The target is a bacterial GrdX family protein.

Target sequence: MERVIITNNPRVLSQYEKVIYIDSDMRDVLVKTRSLIHSGSRLVTYPLGASLRVLFSPYRSIVVDVGDGDMDLEHVEIIETSIVKYDQHMNTRNVDVKNASDYAFIDLELLKSALVESGQAVG

Starting nanobody, numbered sequentially along the chain: QVQLQESGGGLVQAGGSLRLSCAASGTTLKIIYMGWYRQAPGKERELVAGIISSGTAVYADSVKSRFTISRDNAKNTVYLQMNSLKPEDTAVYYCAAVLRRYIVTRYWGQGTQVTVSS

This is the structural model for those sequences.
Amino acid sequence: MERVIITNNPRVLSQYEKVIYIDSDMRDVLVKTRSLIHSGSRLVTYPLGASLRVLFSPYRSIVVDVGDGDMDLEHVEIIETSIVKYDQHMNTRNVDVKNASDYAFIDLELLKSALVESGQAVG
Amino acid sequence: QVQLQESGGGLVQAGGSLRLSCAASGTTLKIIYMGWYRQAPGKERELVAGIISSGTAVYADSVKSRFTISRDNAKNTVYLQMNSLKPEDTAVYYCAAVLRRYIVTRYWGQGTQVTVSS
């Protein structure tokens, strides 16, 4: 499998090579990730952050090991639940575009931290 | 093959201004991102500024407010306006372009020297 970042974040695009770039909102990042998971890829990072504040972000980066093997049903459940949770939370709320540059920086820092943790977990 | 041609570098006194240009050729594919990076002797290459095709720009903290990135999508050309230049801005400046494929493909220019004298 090849480890790839699914992102709509220009700060991530500016610094990483193995990127599938989504020129759209966070929900489309989640939807692209879902498509990959249903096709046999595996999640490396969780699709949503732990904080409700991060759900207002216009940006999301998700790390996936891209493959075409059997579906990982546990990861299917994770991504499907993440999309439902996102839709429920954002149903009556707006993305916080005023702080977009701060959210881009936060997303990048969270991605860096997750990549370090994933490398340790693989090891 | 995508080719990137940087221009506009040179020698300038501190407090002065320069404008860098980078034109991409050799592709009919949309270039989704163009950016400027710099490398001073003995240091790693660092992001200066980048811009996606929709116009959203990102900047390194060290150049925010002094540098402005802009883009002409029709010409596949990116510009970096550098104002209030400091000696610490001295570096080779590299242009990068990213084409959208399944996984993005990044191309680099050969670099242009910017030297800021005190």

All structures and binding outcomes here are computed predictions, not measurements.

The first trial is I32V+S54Y. The binder's Ile32, in CDR1, rests against target Leu13 and Tyr21, while Ser54 in CDR2 has no steady partner. The pair is predicted to diminish binding sharply. No reliable pose emerges, so lost packing at 32 cannot be told apart from added bulk at 54.

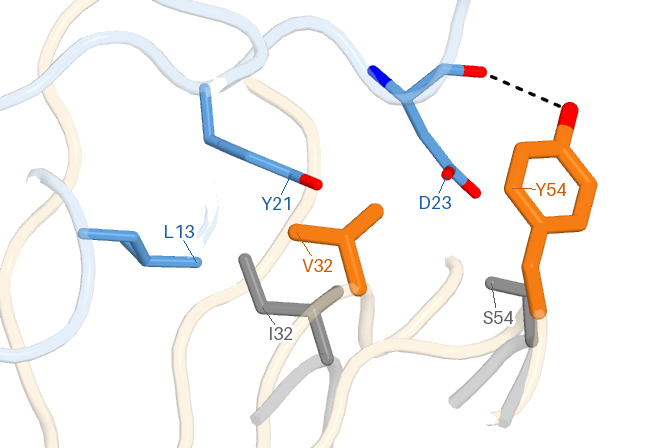
I32V+S54Y near target Leu13, Tyr21 and Asp23, with old side chains gray, new ones orange and target residues blue. Dashes in these pictures mark polar contacts in a single prediction; the discussion ignores those that don't recur across predictions.

Back on the starting design, Y33I+R106Q changes Tyr33 in CDR1, which lies on target Leu13 and Ser14, and Arg106 in CDR3, which hydrogen-bonds to the target backbone at Leu13 and Tyr16 and forms a salt bridge with Glu17. By the score, it is far inferior. The binder cannot be placed with confidence, perhaps for want of the ring, the charge or both.

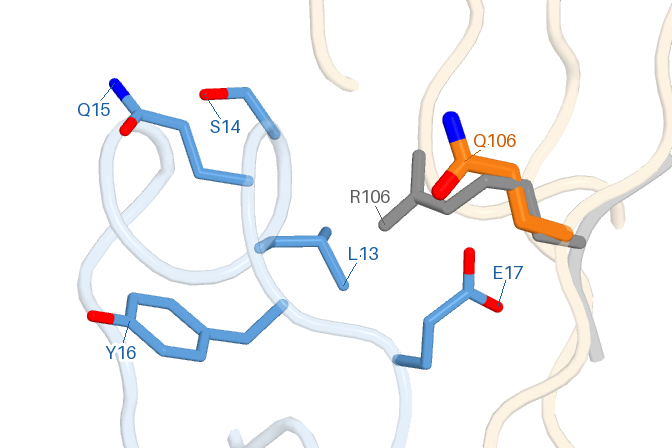
R106Q, overlaid on the earlier pose, beside target Leu13 through Glu17.

S54M+T56E alters two CDR2 residues, the unengaged Ser54 and Thr56, which only grazes target Pro10 and Tyr59. It is predicted to be severely damaging. There is no convincing complex, and such sparse original contacts do not explain why.

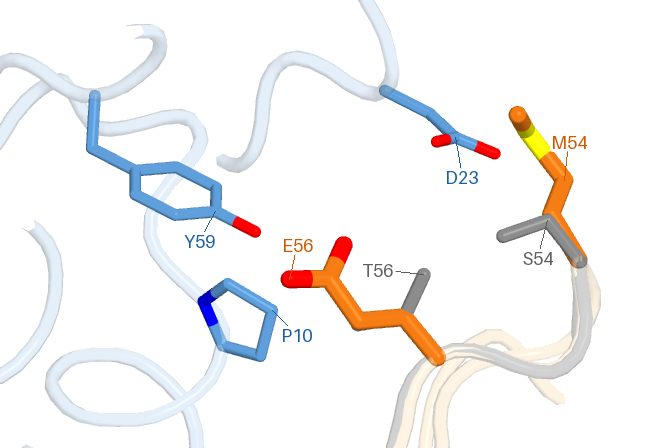
S54M+T56E, overlaid on the earlier pose, near target Pro10, Asp23 and Tyr59.

V104Y replaces a CDR3 valine that nestles against target Leu13 and Val19 and shares a main-chain hydrogen bond with the latter. This mutation is predicted to diminish binding greatly. The pose becomes uncertain, probably because a tyrosine cannot fit where the two backbones come so close.

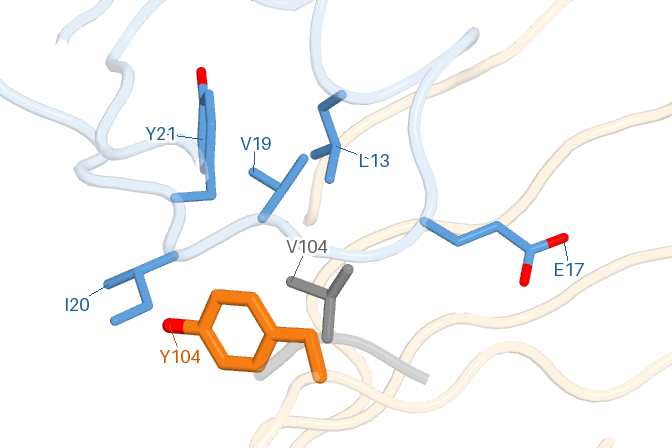
V104Y among target Leu13, Val19, Ile20 and Tyr21.

Y33R puts arginine in place of the ring lying on target Leu13 and Ser14. The variant is far inferior to the start by the score. It has no dependable pose, and I suspect a flexible, charged chain is a poor cover for the leucine.

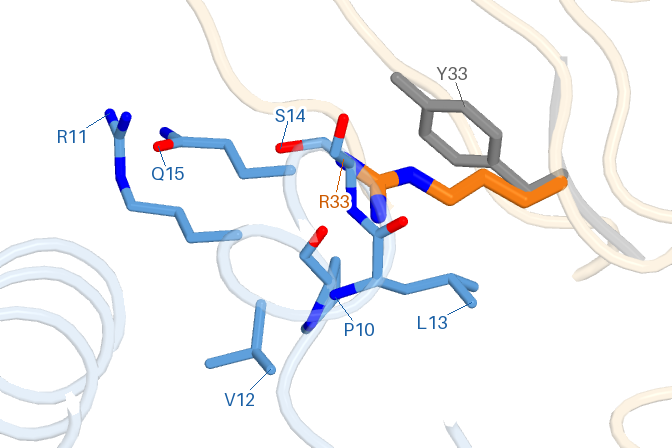
Y33R, overlaid on the earlier pose, beside target Pro10 through Gln15.

I32W+T56P changes the isoleucine touching target Leu13 and Tyr21, along with the peripheral Thr56. The combination is predicted to be highly damaging. Without a credible complex, I can only suggest that tryptophan crowds the site or proline distorts CDR2.

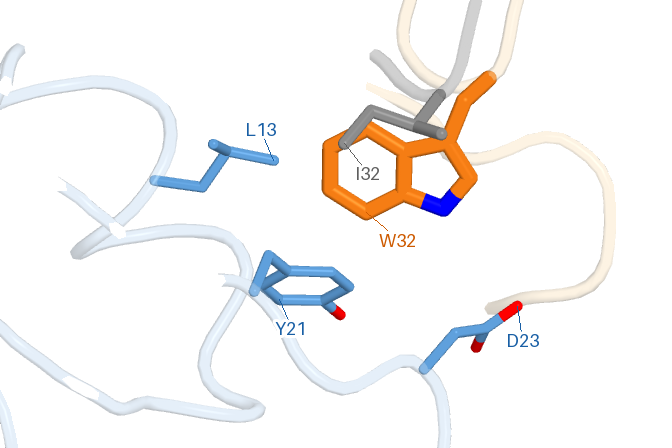
I32W near target Leu13, Tyr21 and Asp23.

R106K keeps a positive charge on the residue that engages target Glu17 and the backbone of Leu13 and Tyr16. It is predicted to diminish binding steeply, leaving no well-defined pose. Charge alone seems insufficient: arginine's guanidinium can reach several backbone carbonyls in a geometry that lysine cannot copy.

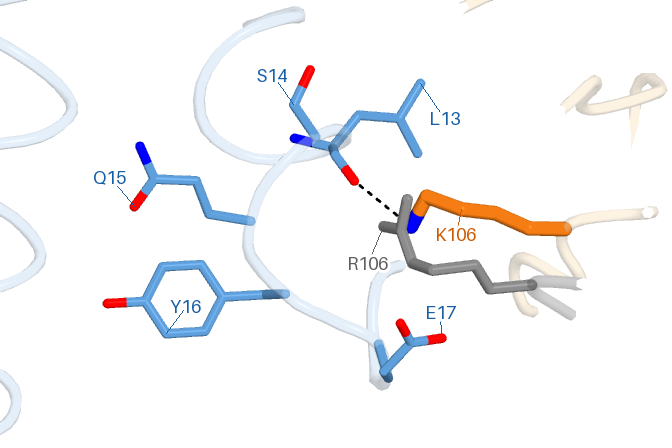
R106K beside target Leu13 through Glu17.

Y102F removes the hydroxyl from a CDR3 tyrosine that leans on target Ile20. It is predicted to boost binding strongly and replaces the start as the best design so far. Phe102 keeps Ile20 and also reaches target Leu36 and Val66. With no hydroxyl to desolvate, the ring probably settles more fully into this hydrophobic patch.

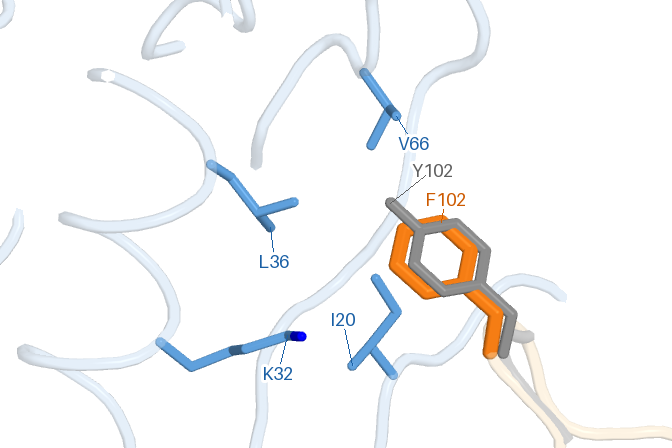
Y102F among target Ile20, Lys32, Leu36 and Val66.

On that background, I32V+Y33F trims Ile32, which now touches only target Tyr21, and Tyr33, still on target Leu13 and Ser14. The result is superior by the score, and both mutations are carried forward. Each position keeps its partners, and binder Lys30 gains a salt bridge to target Asp23. Position 33 apparently needs no hydroxyl, though neither mutation can be credited alone.

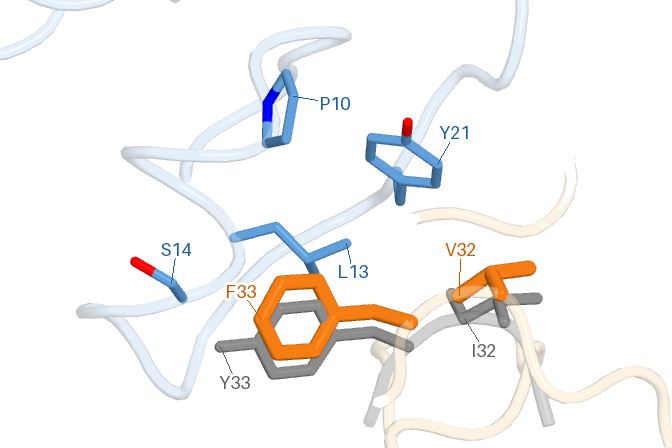
I32V+Y33F near target Pro10, Leu13, Ser14 and Tyr21.

I52T+V104T introduces threonine at CDR2's Ile52, which contacts target Pro10, and at Val104, against target Leu13 and Val19. The pair is predicted to be tolerated, with no real change, and is not kept. Thr52 still meets Pro10. Thr104 retains the main-chain bond but trades its packing for another hydrogen bond to the Val19 backbone, and the binder's Lys30 salt bridge disappears. The mutations could each be neutral, or they could cancel.

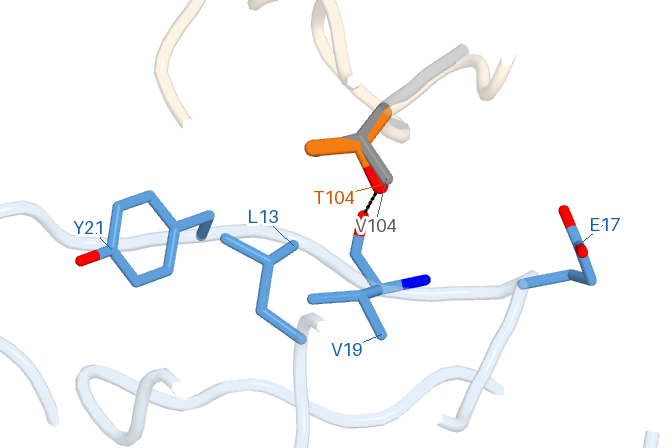
V104T in the double mutant, with target Leu13, Glu17, Val19 and Tyr21.

Next, V104T alone replaces the valine on target Leu13 and Val19. By the score it is inferior to the best design so far. Threonine again exchanges packing for a hydrogen bond, which suggests that nonpolar contact is worth more here. Taken with V104Y, this points to a small hydrophobic side chain.

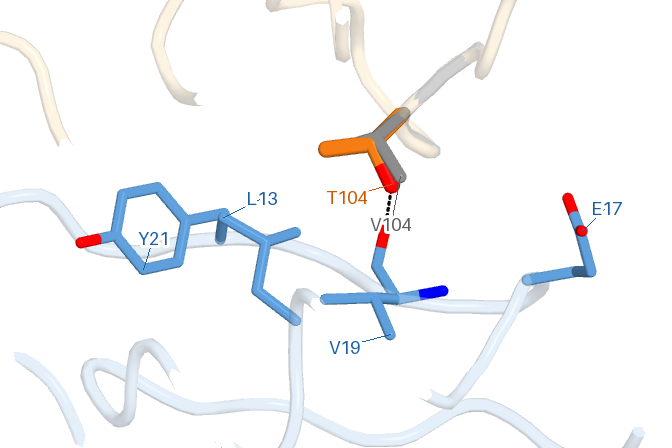
V104T alone, with target Leu13, Glu17, Val19 and Tyr21.

I52F+I103Y puts aromatics at Ile52, on target Pro10, and at CDR3's Ile103, on target Val4 and Lys18. This is predicted to be very damaging. No trustworthy pose remains; either ring may be too bulky for its site.

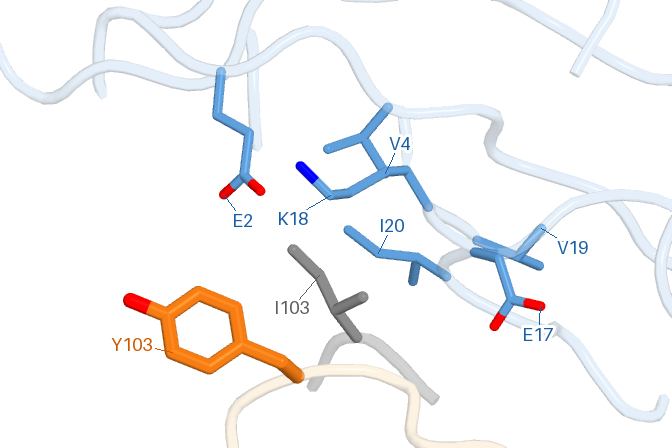
I103Y, overlaid on the earlier pose, near target Glu2, Val4 and Lys18.

V58E+R106F changes Val58 in CDR2, which sits against target Pro10 and Arg11, and the arginine that engages the target's backbone and Glu17. Together they are predicted to diminish binding drastically, and the binder's placement is unresolved. Phenylalanine cannot supply arginine's hydrogen bonds, which may be reason enough, so the effect of Glu58 is unknown.

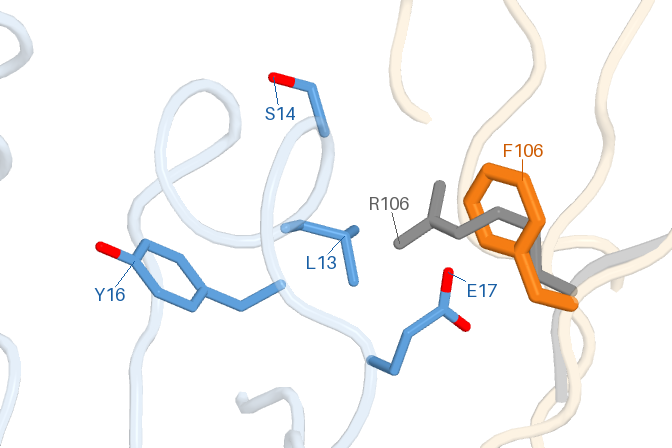
R106F, overlaid on the earlier pose, beside target Leu13, Ser14, Tyr16 and Glu17.

I52T by itself shortens the side chain on target Pro10. It is predicted to be advantageous and joins the best design so far. Thr52 holds the proline contact, while target Asp23 gains a hydrogen bond from binder Ser54 and loses its salt bridge to binder Lys30. The smaller residue may let CDR2 approach more closely, and this gain plausibly offsets the cost of V104T in the earlier pair.

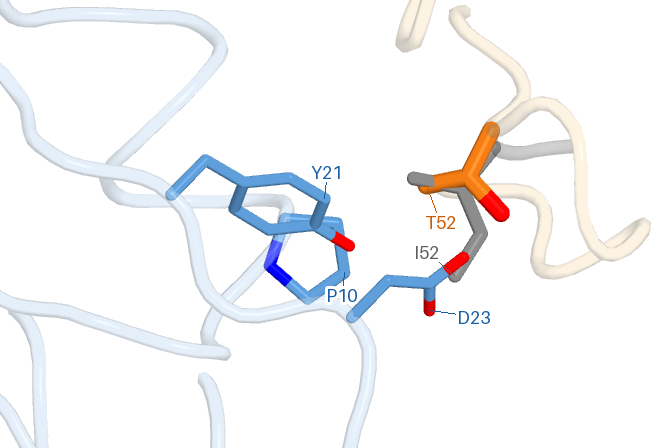
I52T near target Pro10, Tyr21 and Asp23.

V58I adds a carbon to the valine against target Pro10 and Arg11. Predicted binding is essentially unchanged, so valine stays. Ile58 meets the same partners, and the extra carbon seems to find nothing new.

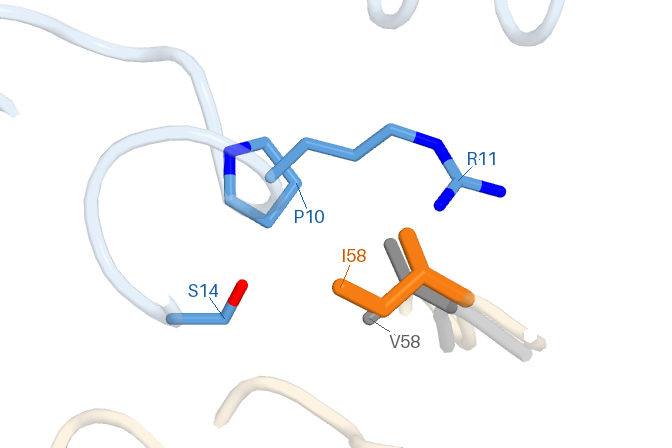
V58I beside target Pro10, Arg11 and Ser14.

The best design overall is I32V+Y33F+I52T+Y102F, far superior to the start by the score and with a confidently modelled interface.

Final sequence: QVQLQESGGGLVQAGGSLRLSCAASGTTLKIVFMGWYRQAPGKERELVAGITSSGTAVYADSVKSRFTISRDNAKNTVYLQMNSLKPEDTAVYYCAAVLRRFIVTRYWGQGTQVTVSS

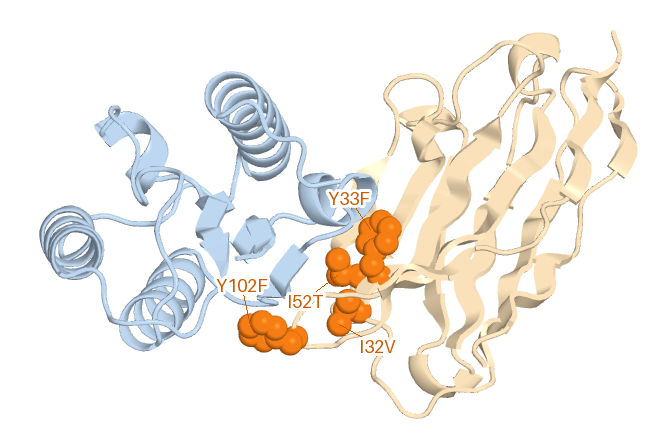
The final complex, with the target pale blue, the binder pale orange and the mutated side chains as orange spheres.

Against this target, the predictions favor a hydrophobic stretch of CDR3: phenylalanine at 102 on target Ile20, Leu36 and Val66, isoleucine at 103 on target Val4 and Lys18, and valine at 104, paired by its main chain with target Val19. They also favor arginine at 106, probably for its hydrogen bonds to the target backbone, since these persist in the final model while the Glu17 salt bridge does not.

Elsewhere, they favor a modest aliphatic residue at 32 against target Tyr21, an aromatic at 33 over target Leu13 and Ser14, and threonine at 52 with valine or isoleucine at 58 around target Pro10. Binder Ser54 bonds to target Asp23, and the binder's untested Tyr37, Leu47 and Tyr59 hold the target helix at Ser14 and Arg11. The clearest things to avoid are lysine at 106, arginine at 33, and a bulky or polar residue at 104. Larger side chains at 32, 52, 54 and 103, and glutamate or proline at 56, also look unfavorable, though that evidence comes only from paired mutations.